A phenylalanine, with a leucine about one helical turn away on either side, marks the largely helical site studied here. It belongs to the target, a MarR family winged helix-turn-helix transcriptional regulator from Alicyclobacillus.

Target sequence: MMSLIEEIQHGQDRAIDRISLTVMQQAMVSGKVRPSDIAKTLQVNPSSVTRRVQTLEDEGRVSVVVDPNDHRSCLIDITDKGREELKRLEDAGLDVFSRILEGWSEDEVCTFANLTLRFANSMKNWRLSHPATQESKSTSPRKKRWR

Starting minibinder, 84 residues: SELTADELMRELARLFTSPEAAEFFLKEGREIRKRIDYSKSIKEIVKQLGREFLRILFRRGGNLSDEEFLALLLIFAVVLPKKR

This is the structural model for those sequences.
């Protein structure tokens, strides 16, 4: 999914890599973020995140401050310029479904939606009415108590 | 009798084997349905859905289970108007 987003961005006016995008988006949603948290989220080397954060700061898209609770680390915050860049990317078609459904008519999209719901309901009914699988496989050793 | 969108989603949630995926489907679907402008064309609603799904992917860093991806597809299908 993230690599598809990167491909869509390359087809637009300007590419932005997934590390930069994740840094700015998480900073916008969560406020200040740590490079280590970004690296964990993306499963990449922390030094890759640090290099990209430096680039984003040089471009004025993020600001970096010393973590008041750990002076050896930093917190990343998005700037107004970074927020504008994210909005521009969203408006330029970072939407997943428009890319996937390019060339589909509205009738085709609606038919697909209706058939998808019909199929999903049939799958649900099949799963719930399948006594040959012994419903006990979903009960005794797996029954959980989440009161 | 006639199912509301909320009732339809609760019935579809029974498809999921993961409680986390069922909760994800119901919560994200409800929030998305609040934000969609249903007076818009199908193409505009599809664009809005794509933006909503992108925001979810960014929040999760792309970390969605297979059933959570299925949930997004079902939310897409529930939101679109039934015109035909």
């Amino acid at each position: 999914m993230m690599s598809l987003i990167e491909e869509i961005q390359h087809g637009q006016d300007r590419a932005i890599d997934r590390i930069s995008l994740t840094v700015m988006q998480q900073a916008m949603v969560s406020g200040k973020v740590r490079p280590s948290d970004i690296a964990k989220t993306l499963q990449v080397n922390p030094s890759s995140v640090t290099r990209r954060v430096q680039t984003l700061e040089d471009e004025g898209r993020v600001s970096v401050v010393v973590d008041p609770n750990d002076h050896r680390s930093c917190l990343i915050d998005i700037t107004d310029k970074g927020r504008e860049e994210l909005k521009r990317l969203e408006d330029a078609g970072l939407d997943v479904f428009s890319r996937i459904l390019e060339g589909w008519s509205e009738d085709e999209v609606c038919t697909f939606a209706n058939l998808t719901l019909r199929f999903a309901n049939s799958m649900k009914n099949w799963r719930l009415s399948h006594p040959a699988t012994q419903e006990s496989k979903s009960t005794s050793p797996r029954k959980k108590r989440w009161r | 009798s006639e199912l509301t969108a909320d009732e339809l989603m609760r019935e579809l949630a029974r498809l999921f084997t993961s409680p986390e995926a069922a909760e994800f489907f119901l919560k994200e679907g409800r929030e998305i349905r609040k934000r969609i402008d249903y007076s818009k064309s199908i193409k505009e609603i599809v664009k809005q859905l794509g933006r909503e799904f992108l925001r979810i992917l960014f929040r999760r860093g792309g970390n969605l289970s297979d059933e959570e991806f299925l949930a997004l597809l079902l939310i897409f299908a529930v939101v679109l108007p039934k015109k035909r």

Nothing here has been tested in an assay: the structures and all effects on binding are a model's predictions. Every substitution is in the binder, and each variant is built on and compared with the template, the best design up to that point. At the start, the binder meets the target mainly through its first, third and fourth helices.

Is predicted binding preserved, improved or reduced following F16Q and F58D?

Result: Greatly reduced. In the template, binder Phe16 sits in a loop and only grazes target Arg127, while Phe58, in the third helix, rests against target Leu21 and Gln25. The variant cannot be placed reliably. Trading a large ring for a short, charged side chain beside a leucine is a plausible cause, but the substitutions are not tested separately.

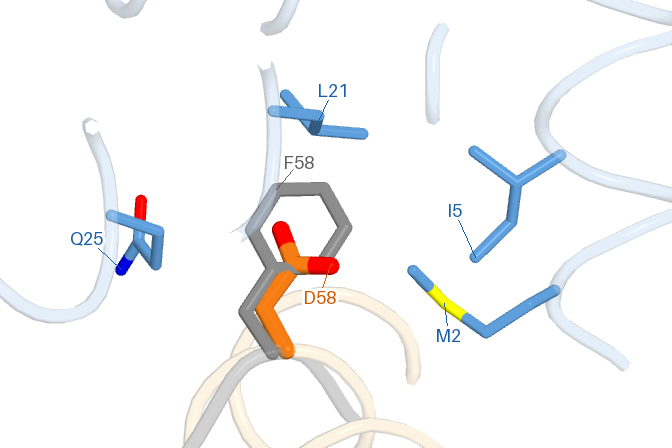
F58D, laid onto the template's pose, near target Ile5, Leu21 and Gln25, with the old side chain gray, the new one orange and target residues blue. Dashes in these pictures mark polar contacts in a single prediction; the description keeps to bonds found in a majority of the models.

Does the model rate the version with F16I and V46A a better binder than the template?

Result: No, a far poorer one. Binder Val46, in the third helix, lies against target Phe97, and alanine offers that ring less nonpolar surface. With no dependable pose for the variant, however, a cost from changing binder Phe16 cannot be excluded.

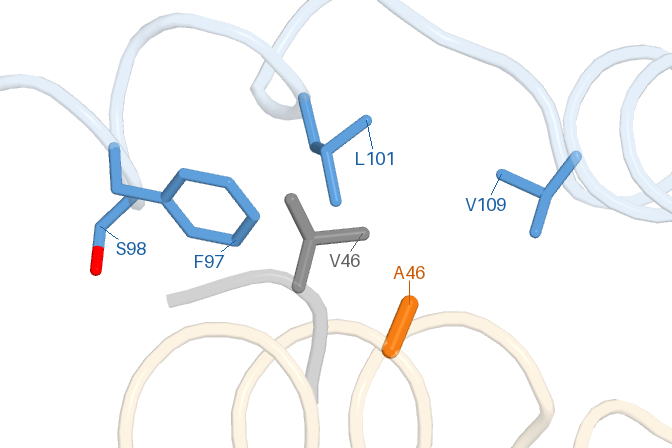
V46A near target Phe97, Leu101 and Val109.

Is predicted binding gained or reduced with R51N and A77L?

Result: Sharply reduced. Binder Arg51, in the third helix, forms a salt bridge with target Asp91, which neutral asparagine cannot replace. Binder Ala77, in the fourth helix, nestles against target Ala113, Thr116 and Leu117, where leucine may be too bulky. Either could explain why no convincing complex emerges.

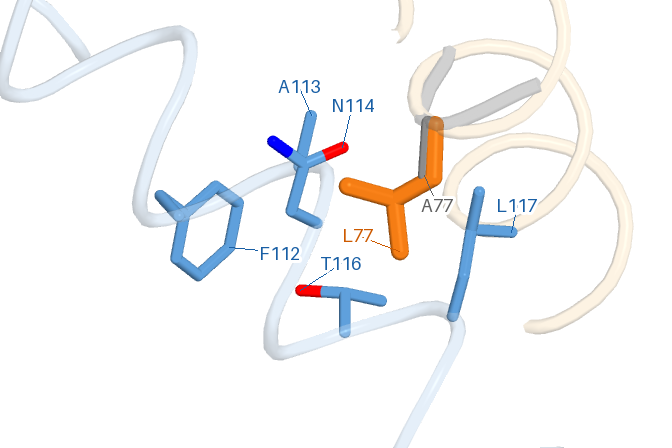
A77L, laid onto the template's pose, near target Ala113, Thr116 and Leu117.

What is K43M expected to do to the interaction with the target?

Result: Nothing notable; the interaction holds. Binder Lys43, in the third helix, only brushes target Glu106, whereas methionine lies against both Glu106 and Val109. The added contact may simply offset the loss of a positive charge near the glutamate. The substitution is not kept.

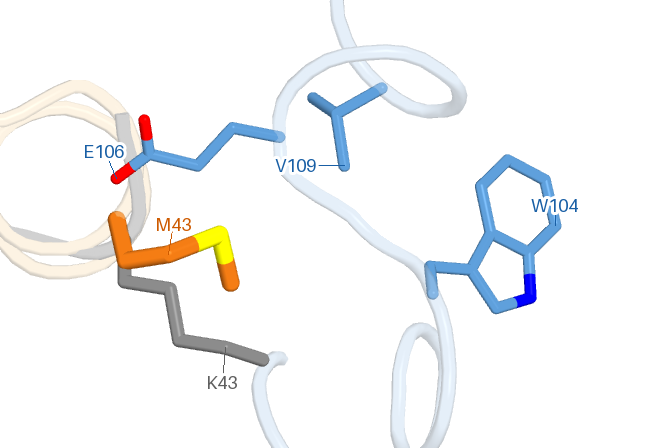
K43M near target Trp104, Glu106 and Val109.

What do R60K and L74I predict for target engagement?

Result: Probably stronger engagement. Binder Arg60, in the third helix, has slight contact with target Thr41, and lysine keeps no lasting contact. In the fourth helix, Ile74 meets target Ala120 just as leucine does. Elsewhere, binder Leu12, Leu54 and Leu70 gain contact with target Asn121, Val96 and Met123, respectively. A subtle reseating may explain the gain, though neither substitution can be credited alone. Both enter the template.

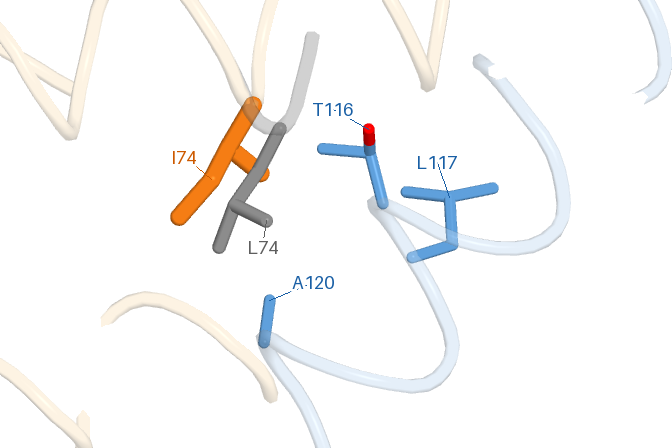
L74I near target Thr116, Leu117 and Ala120.

On this new template, is K43M tolerated without loss of predicted affinity?

Result: Yes, with predicted affinity about unchanged. Methionine again replaces a glancing contact with target Glu106 by fuller contact with Glu106 and Val109, while binder Leu70 loses target Met123. Extra contact does not necessarily make a better design, and Lys43 stays.

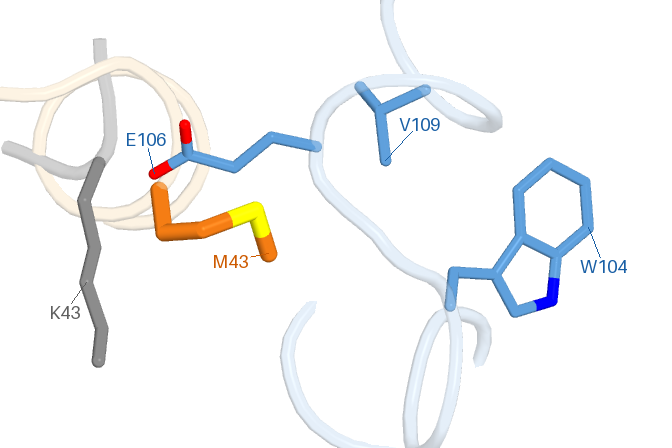
K43M on the updated template, near target Trp104, Glu106 and Val109.

Is modelled binding preserved, improved or reduced following R14K?

Result: Preserved. Binder Arg14, in the first helix, leans on target Lys124, and lysine does the same. Both are long and positively charged, so arginine's particular head group seems unnecessary here. The template is unchanged.

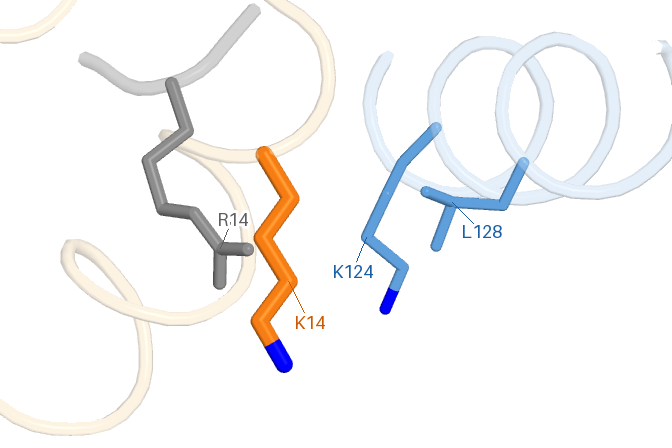
R14K near target Lys124 and Leu128.

Is the G50I version predicted to be a better binder than the template?

Result: Yes, a far better one. Binder Gly50, in the third helix, has no side chain and scarcely reaches target Asp95, Val96 and Phe97. Isoleucine settles against target Leu94 and Phe97, probably filling a hydrophobic space that glycine leaves empty. Its neighbors adjust: binder Lys47 gains target Leu94, binder Leu54 moves from Leu94 to Gly93, and binder Arg55 comes to lie along Glu90. Binder Val46 and Phe53 give up target Phe97. G50I is carried forward.

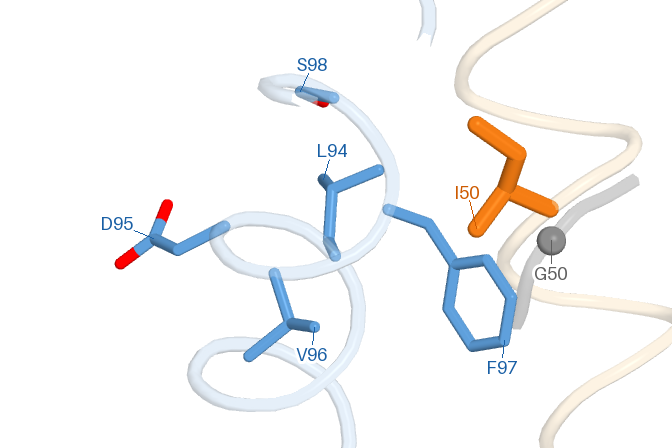
G50I near target Leu94, Asp95, Val96 and Phe97.

Is computed binding gained or reduced with L8E and K43F?

Result: Gained. Binder Leu8, in the first helix, has no persistent target contact, and glutamate only skims target Leu117. Phe43 turns lysine's faint contact with target Glu106 into fuller contact with Ser105 and Glu106. Meanwhile, binder Leu12, Arg55 and Arg59 lose target Asn121, Gln25 and Val29, respectively. The ring's broad face may suit this spot, but since methionine adds contact here without benefit, L8E could matter too. Both join the template.

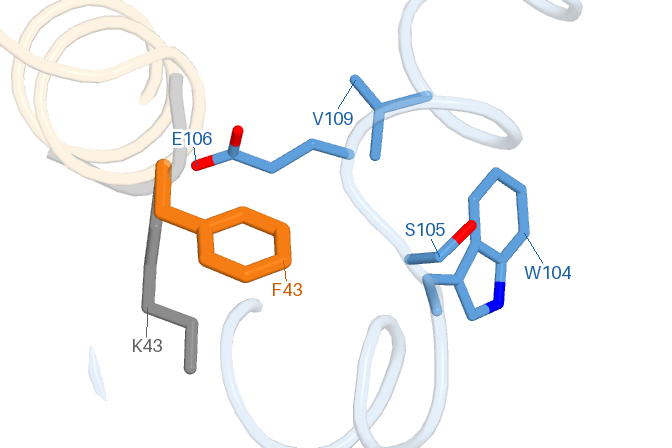
K43F near target Trp104, Ser105 and Glu106.

What does the model say F58K and A77F do to the interaction?

Result: They loosen it severely. In the template, binder Phe58 now touches target Leu21, Gln25, Leu89 and Glu90, with a backbone hydrogen bond to Thr22. Lysine would bring a charge among those leucines, while phenylalanine at binder position 77 would likely crowd target Ala113, Thr116 and Leu117. The model finds no trustworthy arrangement, so the cost cannot be divided between them.

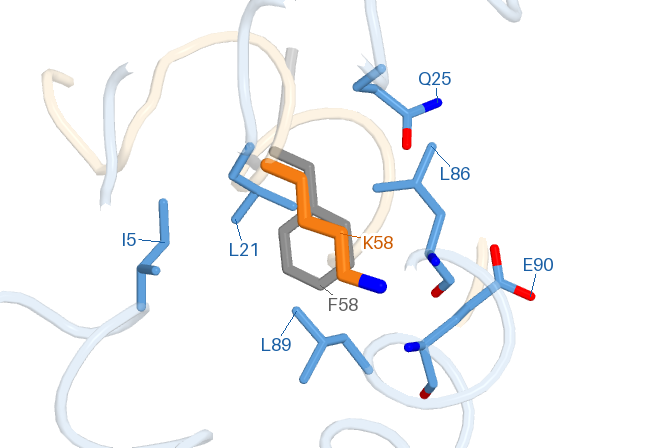
F58K, laid onto the template's pose, near target Leu21, Gln25, Leu89 and Glu90.

What is the predicted consequence of R51V and R59K for target engagement?

Result: Probably much weaker engagement. Binder Arg51 forms salt bridges with target Glu90 and Asp91, despite the like charge of target Lys87 nearby. Binder Arg59, further along the third helix, contacts target Gln26 and makes a backbone hydrogen bond with it. The variant's position is left uncertain. Valine abolishes the charge pairing and is the likelier cause, though the conservative R59K is not cleared.

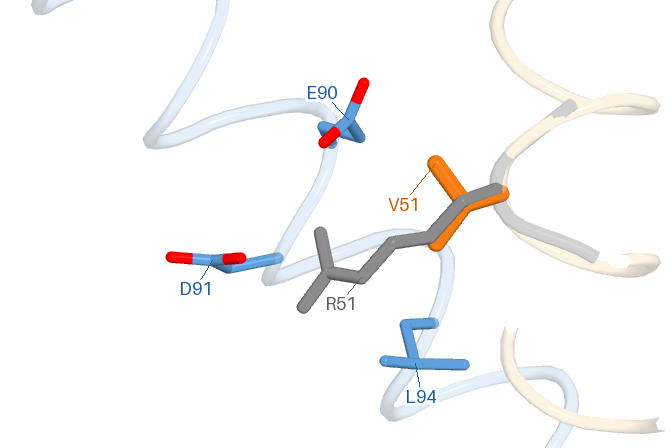
R51V, laid onto the template's pose, near target Glu90, Asp91 and Leu94.

Is I50L tolerated without loss of modelled affinity?

Result: No, modelled affinity falls. Leucine keeps target Phe97 but loses Leu94, whereas isoleucine reaches both. Binder Leu54 picks up target Leu94 and binder Leu12 regains Asn121, without making up the difference. Since the two side chains are isomers, shape probably matters: isoleucine branches closer to the backbone. Ile50 stays.

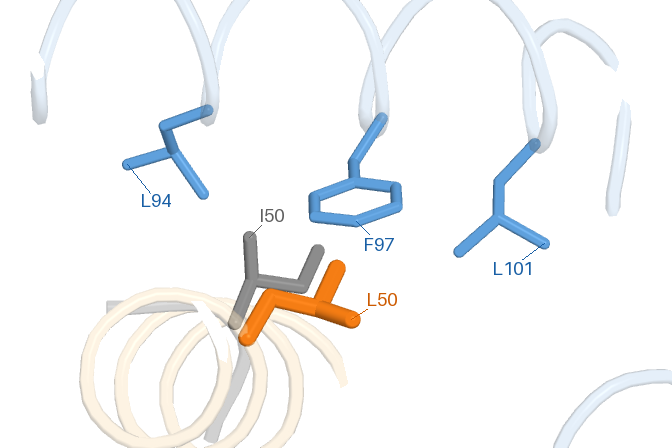
I50L near target Leu94, Phe97 and Leu101.

Is predicted binding preserved, improved or reduced following L54Q?

Result: Reduced. Binder Leu54, in the third helix, lies against target Glu90 and Gly93. Glutamine keeps Gly93 and hydrogen-bonds to the backbone of Glu90. Binder Arg55 gains target Gln25, but binder Leu57, Phe58 and Arg59 lose target Leu4, Glu90 and Gln26, respectively. The new hydrogen bond apparently does not repay the lost nonpolar fit, and Leu54 is retained.

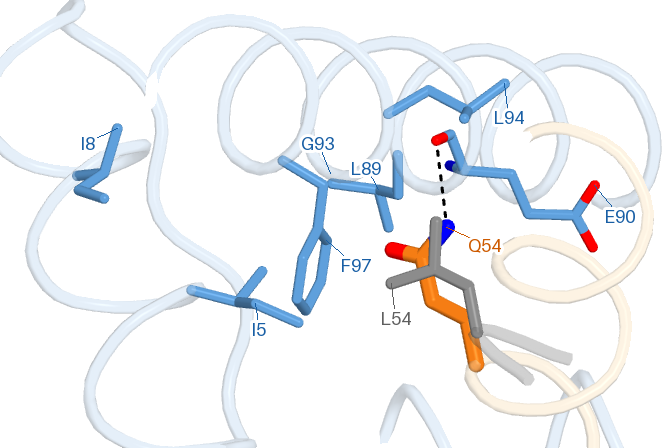
L54Q near target Leu89, Glu90, Gly93 and Leu94.

Is the version with L15Y and L57S expected to be a better binder than the template?

Result: No, a much poorer one. In the first helix, Tyr15 keeps leucine's contacts with target Met123, Lys124 and Arg127, but the backbone hydrogen bond to Arg127 disappears. In the third helix, binder Leu57 covers target Leu4 and Ile5, whereas serine just brushes Met2 and Ile5. Binder Phe43 gains target Val109, and binder Arg59 loses Gln26. Lost hydrophobic cover is a likely cause, though tyrosine may contribute.

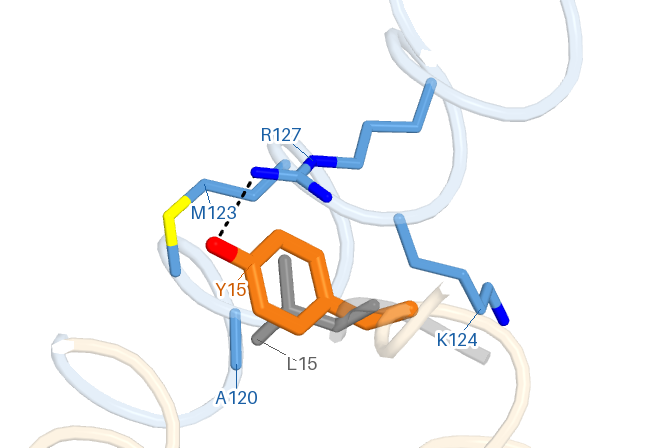
L15Y near target Met123, Lys124 and Arg127.

Is modelled binding gained or reduced with L57E and F58Y?

Result: Greatly reduced. Binder Glu57 holds no stable contact, giving up target Leu4 and Ile5. Binder Tyr58 keeps most of phenylalanine's contacts, losing target Glu90 but adding a hydrogen bond to the backbone of Leu89. Small gains at binder Leu12, Phe43 and Arg55 do not compensate. As with serine, the pattern suggests that position 57 needs a hydrophobic side chain, although neither replacement is tested alone.

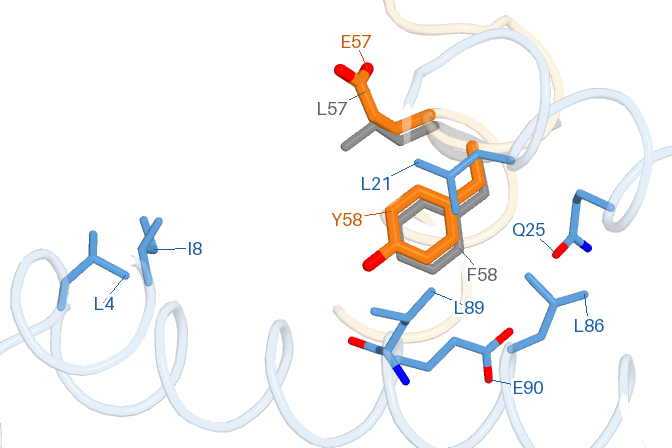
F58Y and L57E near target Leu4, Leu21, Gln25 and Leu89.

What are F43E and I50A predicted to do to the interaction?

Result: They loosen it greatly. Binder Glu43 loses target Ser105 and scarcely meets Glu106, whose charge may repel it. Binder Ala50 keeps target Phe97 but no longer reaches Leu94. Binder Arg51 also loses its salt bridge with target Glu90, and binder Leu57 slips from target Leu4 and Ile5 to Met1. Both substitutions remove nonpolar surface, and both may contribute.

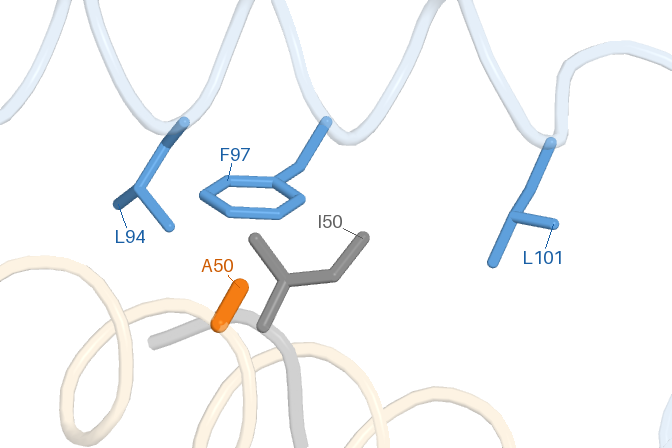
I50A near target Leu94, Phe97 and Leu101.

What do F43N and A77Q predict for target engagement?

Result: Probably far weaker engagement. Binder Asn43 contacts target Glu106 and Val109 in place of Ser105 and Glu106. Binder Gln77 keeps only Leu117 from alanine's set of target neighbors. The whole binder shifts: its Glu11 and Arg14 let go of target Lys124, and its Ile42 leaves Glu106, while its Leu15 and Val46 find new contacts. Glutamine may be too large for alanine's niche, though F43N could share responsibility.

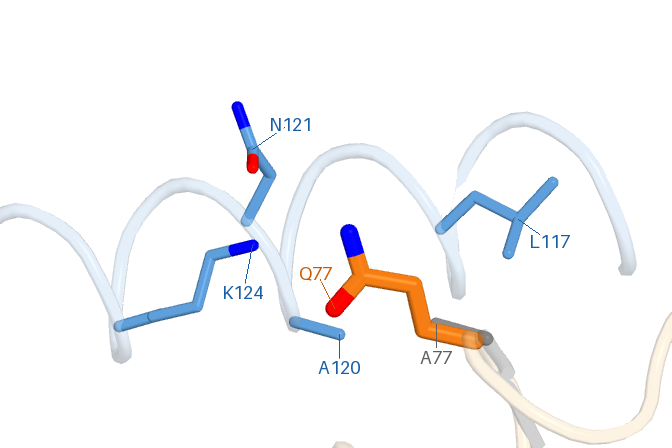
A77Q, with the old binder laid onto the new pose, near target Leu117, Ala120, Asn121 and Lys124.

The best design overall carries L8E, K43F, G50I, R60K and L74I. It is predicted to bind far better than the starting design, with a confidently modelled interface.

Final sequence: SELTADEEMRELARLFTSPEAAEFFLKEGREIRKRIDYSKSIFEIVKQLIREFLRILFRKGGNLSDEEFLALLIIFAVVLPKKR

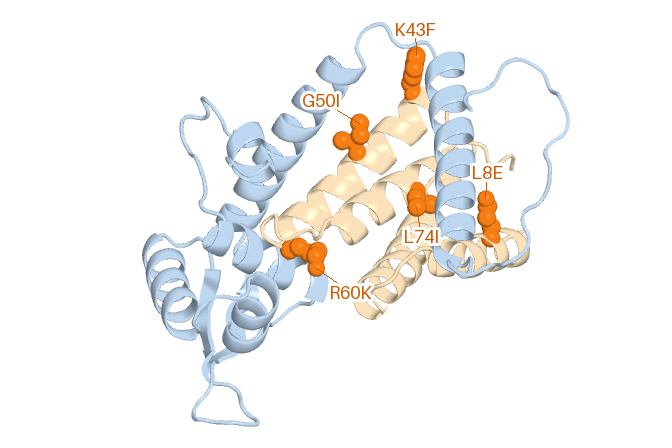
The final complex, with the target pale blue, the binder pale orange and side chains that differ from the start as orange spheres.

The predictions favor a binder whose third helix presents well-fitted hydrophobic side chains. The clearest preferences are isoleucine at position 50, spanning target Leu94 and Phe97, and leucine over glutamine at 54, against target Glu90 and Gly93. Paired substitutions suggest, less certainly, leucine at 57 for target Leu4 and Ile5, and phenylalanine at 58 for target Leu21, Gln25 and Leu89. They also point to arginine at 51 for target Glu90 and Asp91, phenylalanine at 43 for target Ser105 and Glu106, and a small alanine at 77 against target Ala113, Thr116 and Leu117.

Binder Leu15 and Ile74 add nonpolar contact around target Met123 and Ala120, while binder Glu11 and Glu67 form salt bridges with target Lys124 and Arg127. Position 14 accepts arginine or lysine. The predictions argue against polar or charged replacements at 54, 57 and 58, bulk at 77, losing the charge at 51, and shrinking or reshaping the isoleucine at 50.